# Side-chain replacements in a nanobody against an XRE family transcriptional regulator

The site on this XRE family transcriptional regulator poses a mixed chemical problem. Its helices and loops place nonpolar side chains, which favor burial, beside glutamates and neutral polar groups, which need hydrogen-bond partners once water is displaced. All structures and binding effects described here are computed, and however plausible, none has been measured.

Target sequence: MTMMHSPPHPGEVLKELYLEPLNLTITEAAKGLQIARKTLSMLVNCHAGVSAEMALKLAKAFNTTPESWLNMQQQYSLWESERAVDTSQIRTFSWPHNENEHRA

Starting nanobody: EVQLVESGGGLVQPGGSLTLSCAASGFTISDYVSAWYRQAPGKKRELVAGIKSDGRTYYADSVKGRFTISRDNAKNSVYLQMNSLRAEDTAVYYCAALGGPGDSSGSGGPYWGQGTLVTVSS

A model of the two together, with the target as the first chain:
Amino acid sequence: MTMMHSPPHPGEVLKELYLEPLNLTITEAAKGLQIARKTLSMLVNCHAGVSAEMALKLAKAFNTTPESWLNMQQQYSLWESERAVDTSQIRTFSWPHNENEHRA
Amino acid sequence: EVQLVESGGGLVQPGGSLTLSCAASGFTISDYVSAWYRQAPGKKRELVAGIKSDGRTYYADSVKGRFTISRDNAKNSVYLQMNSLRAEDTAVYYCAALGGPGDSSGSGGPYWGQGTLVTVSS
Repeated sequence: MTMMHSPPHPGEVLKELYLEPLNLTITEAAKGLQIARKTLSMLVNCHAGVSAEMALKLAKAFNTTPESWLNMQQQYSLWESERAVDTSQIRTFSWPHNENEHRA
Repeated sequence: EVQLVESGGGLVQPGGSLTLSCAASGFTISDYVSAWYRQAPGKKRELVAGIKSDGRTYYADSVKGRFTISRDNAKNSVYLQMNSLRAEDTAVYYCAALGGPGDSSGSGGPYWGQGTLVTVSS
């Protein structure tokens, strides 16, 4: 069966693969990340996404790259939006053909 | 090209065993957090097991004691040994590579496989 993949929200990944295995509470992790507890709680409960600022903090804290967190967020957001956004009426614009320079 | 390819899914009876394999190409799997996720019909994708670059593992409560994640760095592969299988383990299983220190492409993941179906049925 070929199925479209449903990527996890980055907040789920943070909670399940980083916080829980390290036995970090939301309170402890928020202090270490220098953010409000509520801000982190919103992320791990998947009520907020990963911003660039958050990605930088997570990357430093967990020895990853900011890009990996932002890519996770992008994959989740695109998957979620593809289910919700109807693009069937969106016009596809065409560039004029340039016979001198663009052949493929 | 970066690629993860799962294999080893199939039909198995309750109480049986199955080994899933995940072969990585285009990057070094041991530099990443590797994980198996599964998605049953009508359910959200859920984390099953993870293995960090340092070898530490994580398991969902529903599979602890029955499933084992492992990594073979020479084969650039991650495995999921599934024992004592139950009907509720029926799902498409996906391999993922997450949160790496970056690769030659600069992306650092995440990378996903296409999935392999596991059916546990009498």

Numbering is sequential along each chain and follows no antibody scheme. Initially, the binder's framework meets target S6, P8, E16, L17 and Q75. Among its binding loops, CDR1 meets target Y18, CDR2 meets target E20 and P21, and CDR3 meets target N71, M72 and Q75. Each variant is built on and compared with the reference, the best design up to that point. All replacements are in the binder.

## 1. G99→Y + G100→E

After G99→Y + G100→E, the binder is predicted to bind far more loosely. Both CDR3 glycines originally lie in light contact with the target around T64, whereas the variant cannot be placed reliably. The loop may need glycine's small size or flexibility at one or both positions.

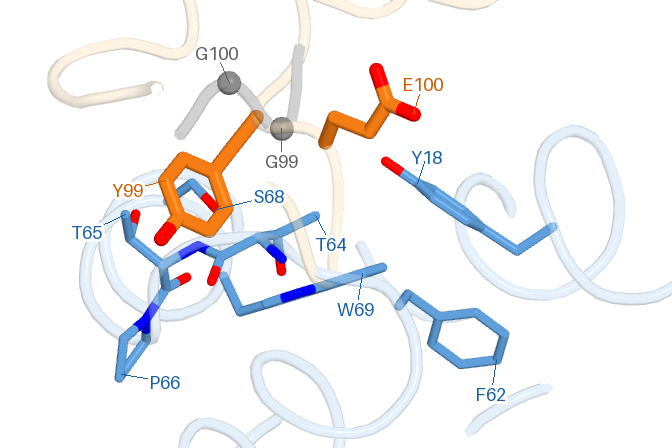
G99→Y + G100→E is overlaid on the reference pose near target Y18, T64, T65 and S68, with old side chains gray, new ones orange and target residues blue. Each close-up shows one of several predicted models, with close polar atoms joined by dashes; the description keeps to bonds found in a majority of the models.

## 2. K52→F + R56→K

The modelled interaction of the K52→F + R56→K variant keeps roughly the strength of the reference. In CDR2, F52 rests against target L17 and P21 where lysine makes only glancing contacts, while position 56 loses its light touch on target P21 and L22. Binder K44 gains a salt bridge to target E12, but with no net benefit the pair is not kept.

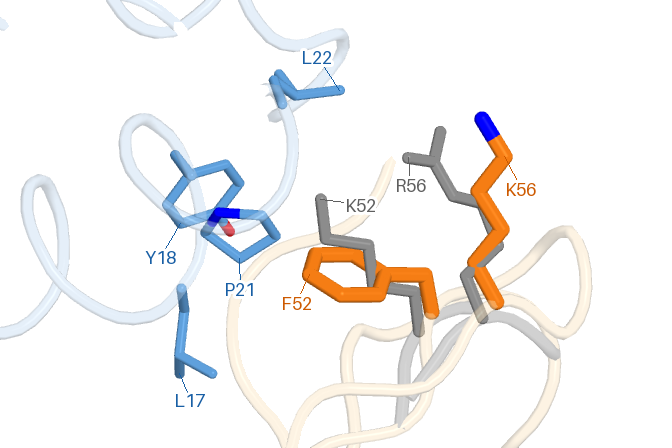
K52→F + R56→K is shown beside target L17, Y18, P21 and L22.

## 3. Y58→D + P110→L

The predicted effect of Y58→D + P110→L on binding is strongly negative. In the reference, binder Y58 hydrogen-bonds to target E20 and covers target P21, while binder P110 sits against target N71, M72 and Q75. The variant has no dependable pose. Repulsion between aspartate and target E20, or loss of proline's rigidity in CDR3, could be responsible.

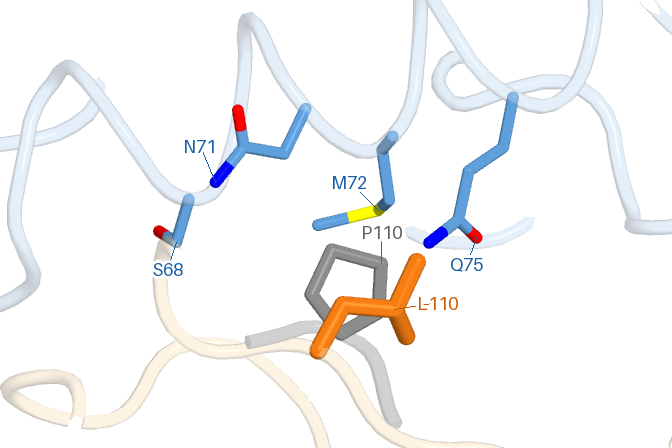
P110→L is overlaid on the reference pose near target S68, N71, M72 and Q75.

## 4. Y58→N

After Y58→N, the binder is expected to bind tighter. This CDR2 position keeps its contact with target P21 but trades the hydrogen bond to target E20 for one to the backbone of target E16. A short, neutral amide plausibly fits this acidic stretch better than the long phenol. The variant becomes the reference.

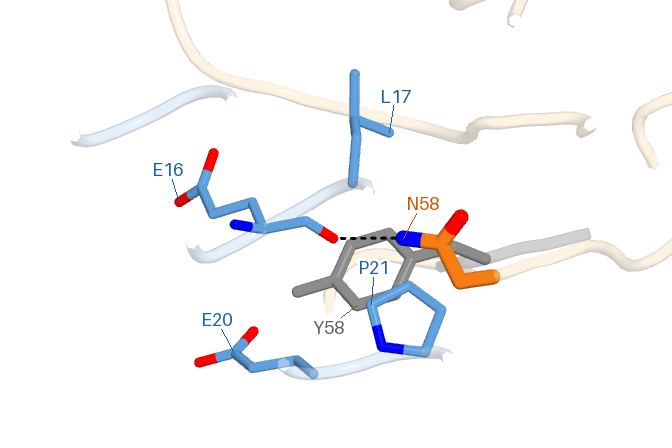
Y58→N is shown with target E16, L17, E20 and P21.

## 5. G100→P + G108→D

The computed interaction of the G100→P + G108→D variant loses much of its strength against the reference. Binder G100 now shares a backbone hydrogen bond with target T65, and proline, which lacks an amide hydrogen, offers only packing there. Also in CDR3, D108 merely grazes target N71, where glycine skims target T65 and S68.

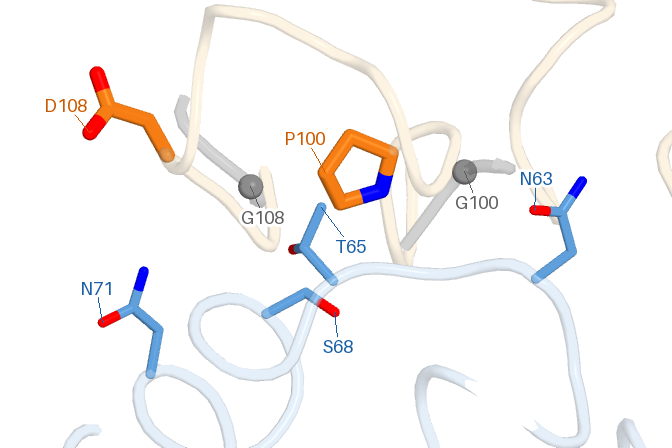
G100→P + G108→D is shown with target N63, T65, S68 and N71.

## 6. G100→P

The predicted effect of G100→P alone is negative. The backbone bond to target T65 again disappears, and new contacts from binder R45 to target H5 and binder P110 to target Q75 do not compensate. The loss is smaller than in variant 5, suggesting that D108 adds a penalty there, perhaps by bringing negative charge near target E67.

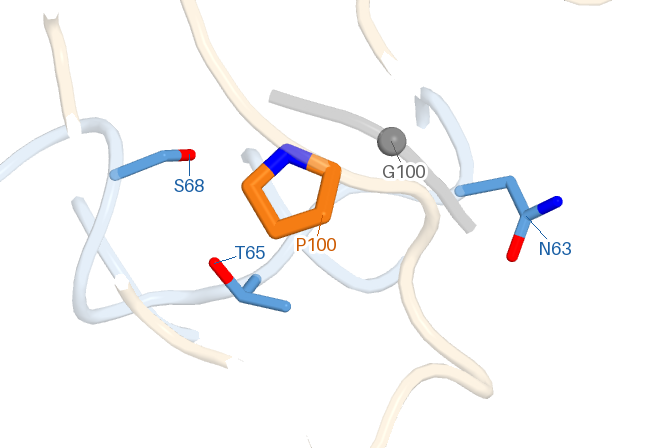
G100→P is shown with target N63, T65 and S68.

## 7. G50→W + P101→Q

After G50→W + P101→Q, the binder is predicted to bind more loosely. In CDR2, W50 covers target L17 and P21, where glycine only brushes the leucine. Binder Q101, like the proline, hardly reaches target N63. Binder V33 loses its packing with target L17 and Y18, and binder N58 its bond to target E16, so the indole may be displacing its neighbors.

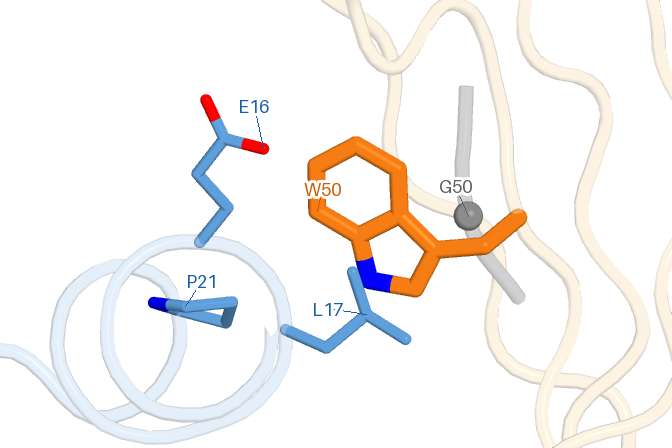
G50→W is shown with target E16, L17 and P21.

## 8. N58→Y + G102→A

The modelled interaction of the N58→Y + G102→A variant loses strength against the reference. Tyrosine retains contact with target P21 but lacks the bond to target E16, and binder A102 stays as marginal to target T65 as glycine. Framework contacts also shift from target M4 to H5. Given variant 4, the reversion at position 58 is the likelier cause.

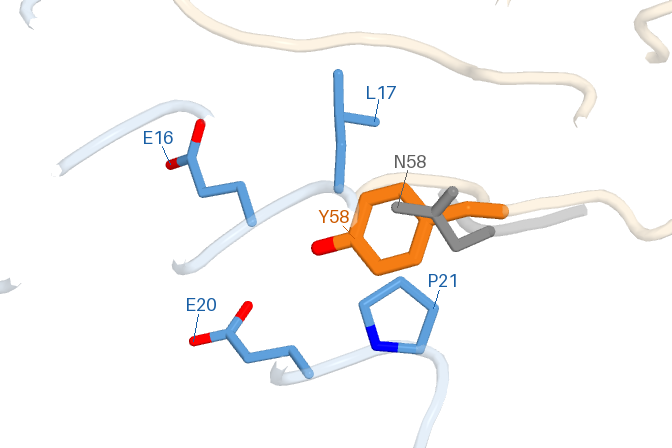
N58→Y is shown with target E16, L17, E20 and P21.

## 9. K52→L + G102→R

The computed effect of K52→L + G102→R on binding is positive. Binder L52 settles against target P21 and L22, a nonpolar match that lysine lacks, and binder R102 reaches a salt bridge with target E67. Binder R56 also gains packing with target L22, and binder N58 a hydrogen bond to target E20. The credit cannot be divided, and both replacements enter the reference.

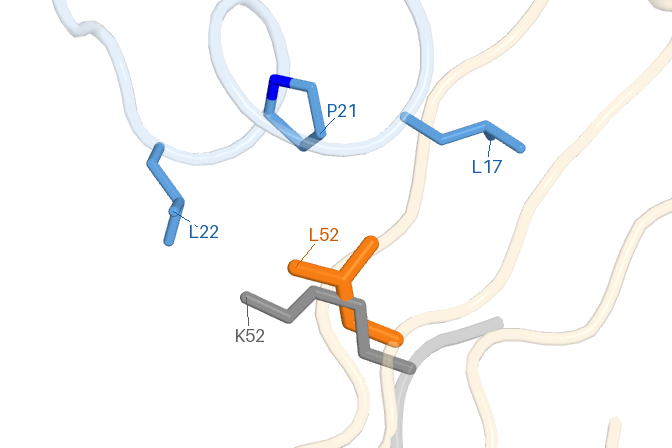
K52→L is shown with target L17, P21 and L22.

## 10. G50→Y

After G50→Y, the binder is expected to bind far more loosely. Like tryptophan, tyrosine lies against target L17 and P21. Despite gains elsewhere, binder V33 loses its packing with target Y18, and binder L52 with target L22. Both aromatic replacements suggest that a ring here crowds the surrounding interface.

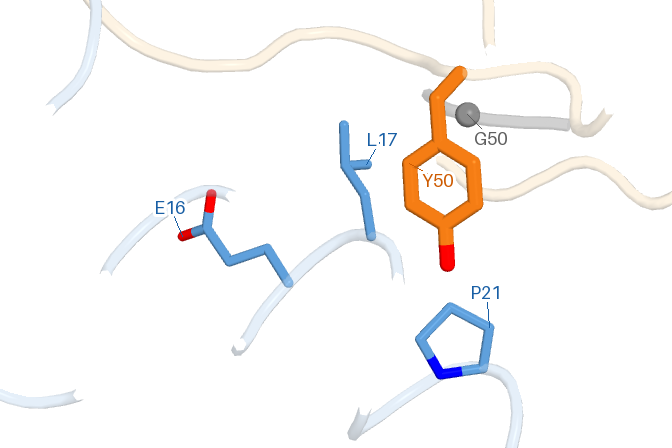
G50→Y is shown with target E16, L17 and P21.

## 11. N58→Y + G100→I

The predicted interaction of the N58→Y + G100→I variant is far weaker than that of the reference. Tyrosine forfeits the hydrogen bonds to target E16 and E20. Binder G100 only skims the target in this reference, while I100 makes backbone bonds to target T65 and S68. However, the links from binder R102 to target E67 and binder S107 to target T65 vanish, suggesting a rearranged CDR3.

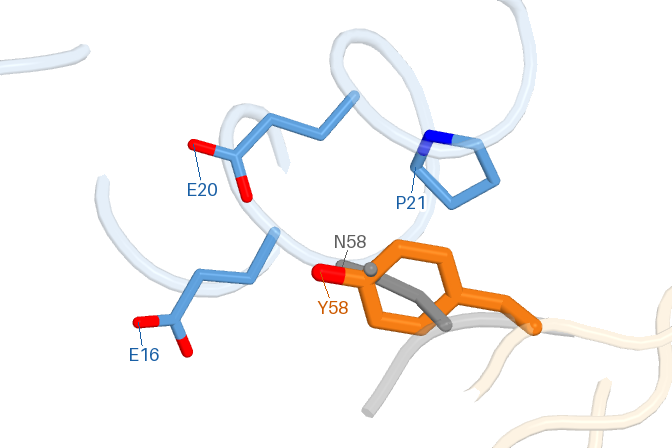
N58→Y is shown with target E16, E20 and P21.

## 12. P101→L

The modelled effect of P101→L on binding is about neutral. Leucine leans on target N63, where proline only grazes target T65, and backbone bonds form from binder G100 and R102 to target T65 and N63, respectively. These gains apparently offset losing the salt bridge to target E67, binder S107's bond to target T65 and binder P110's packing with target S68. The reference keeps proline.

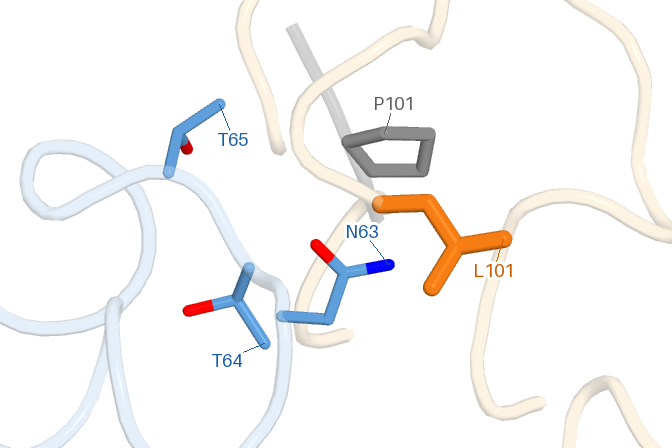
P101→L is shown with target N63, T64 and T65.

## 13. G100→L

After G100→L, the binder is predicted to bind more loosely. Like isoleucine, leucine rests on target T65 and makes backbone bonds to target T65 and S68. The contacts lost match those in the neutral variant 12, so they do not fully explain the result. As with proline, the cost may lie in restricting a backbone that glycine leaves free.

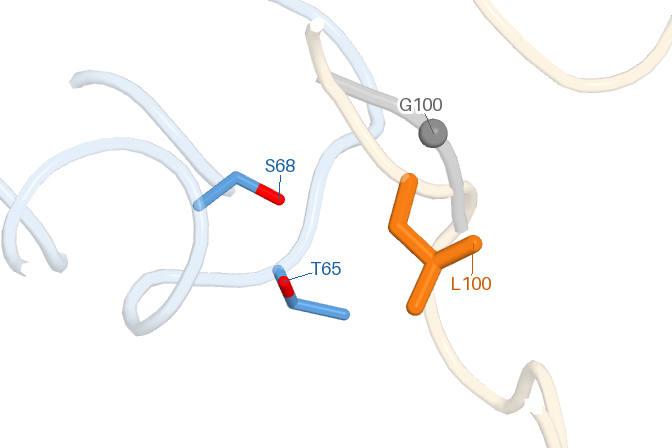
G100→L is shown with target T65 and S68.

## 14. R56→S + S107→A

The computed interaction of the R56→S + S107→A variant loses a great deal of strength against the reference. The short serine gives up arginine's packing with target L22, while A107 in CDR3 preserves the backbone bond to target T65. These modest changes do not account for so large a loss.

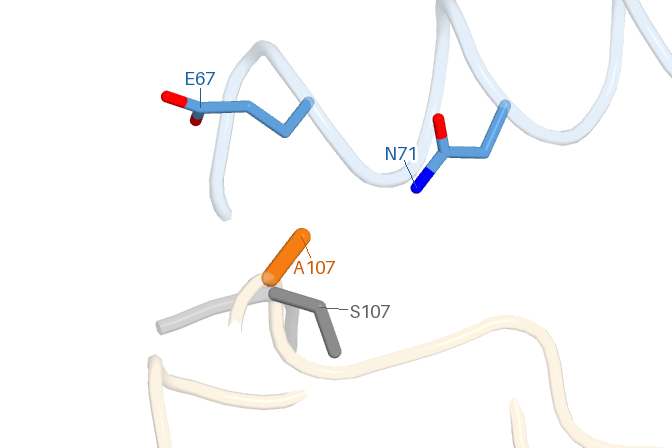
S107→A is shown with target E67 and N71.

## 15. S34→M + L98→F

The predicted effect of S34→M + L98→F on binding is positive. In CDR3, L98 scarcely reaches target V13, L17 and Y18, whereas F98 fits against target V13, L17 and M72. Position 34 in CDR1 has no stable target contact either way, and binder R56 loses its packing with target L22. Better filling of a nonpolar patch is the likely explanation, although M34 could help indirectly. Both replacements are carried forward.

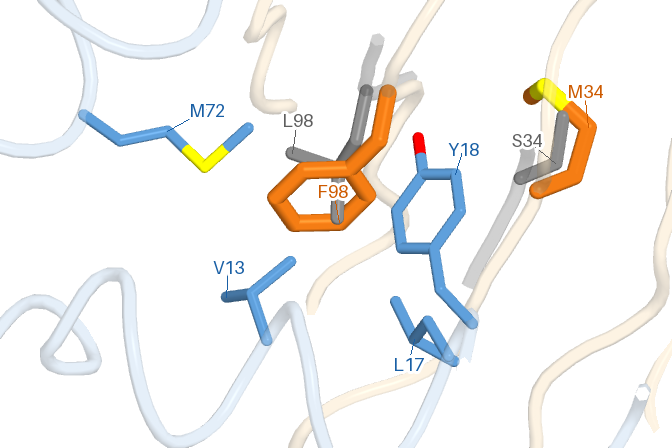
S34→M + L98→F is shown with target V13, L17, Y18 and M72.

## 16. F98→D + G108→Q

After F98→D + G108→Q, the binder is expected to bind more loosely. Aspartate exchanges the ring's nonpolar contacts for hydrogen bonds to target Y18 and S68. Glutamine adds packing with target T65 and E67, while binder S107 loses its bond to target T65. The new bonds probably do not repay the cost of placing a charge beside hydrophobic residues, though neither replacement is tested alone.

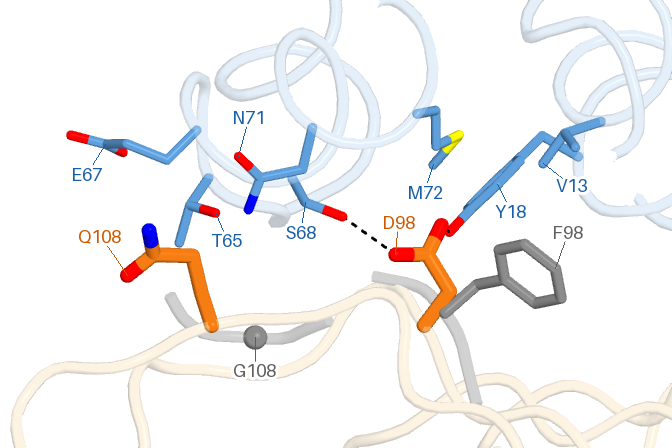
F98→D + G108→Q is shown with target V13, Y18, T65, E67, S68 and M72.

## 17. G109→F

The modelled interaction of the G109→F variant keeps about the strength of the reference. This CDR3 position bonds to target N71 through its backbone with either residue, and the ring adds no packing. Binder S107 switches its backbone bond from target T65 to N71. The replacement is not adopted.

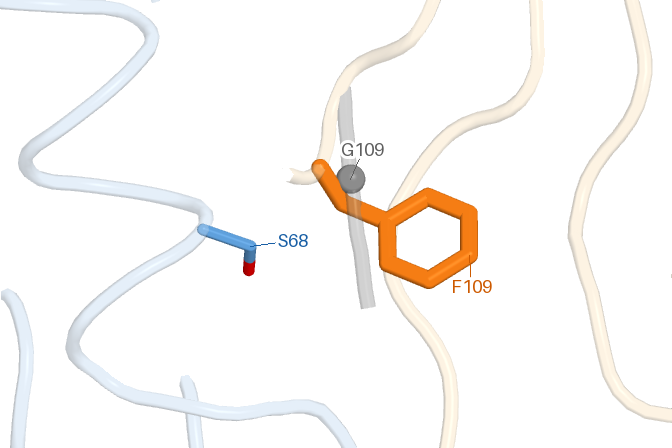
G109→F is shown beside target S68.

## The final design and what the predictions favor

The best design is variant 15, which carries S34→M + K52→L + Y58→N + L98→F + G102→R. It is predicted to bind far better than the starting nanobody, and its interface is modelled with confidence.

Final sequence: EVQLVESGGGLVQPGGSLTLSCAASGFTISDYVMAWYRQAPGKKRELVAGILSDGRTNYADSVKGRFTISRDNAKNSVYLQMNSLRAEDTAVYYCAAFGGPRDSSGSGGPYWGQGTLVTVSS

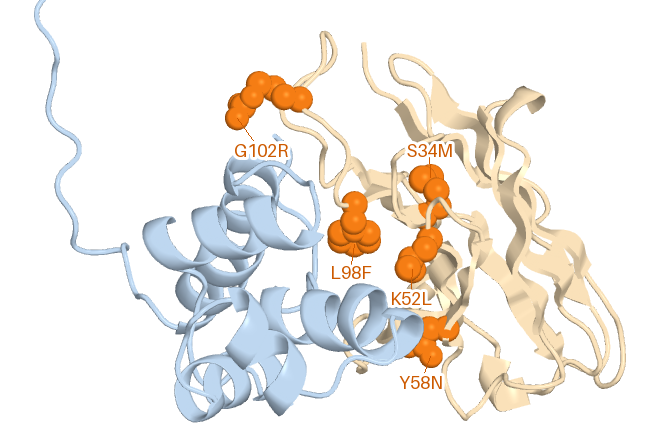
The final complex is shown with the target pale blue, the binder pale orange and the side chains that differ from the start as orange spheres.

The predictions favor fitted nonpolar contact at the center of the site. Binder F98 meets target V13, L17 and M72, binder L52 meets target P21 and L22, and binder V33, A35 and L47 surround target L17. Framework residues Y37, R45 and W112 hold the target's N-terminal loop, from M4 to P8.

Around this center they favor complementary polar groups. Asparagine at binder position 58, bonded to target E16 and E20, is the only gain isolated by a single replacement. Binder K44 and R102 supply positive charge to target E12 and E67, respectively, although other contacts appear able to substitute for the latter bridge. CDR3 also bonds to target T65 and N71 through the backbone of binder S107 and G109, and sets binder P110 against target S68 and M72.

The predictions disfavor aromatic rings at binder position 50, a return to tyrosine at 58 and every tested departure from glycine at 100. Aspartate at 58, 98 or 108 also fares poorly, though only in paired replacements. Added bulk is favored where it appears to fill open nonpolar space, and glycine where a side chain would gain contacts at its neighbors' expense.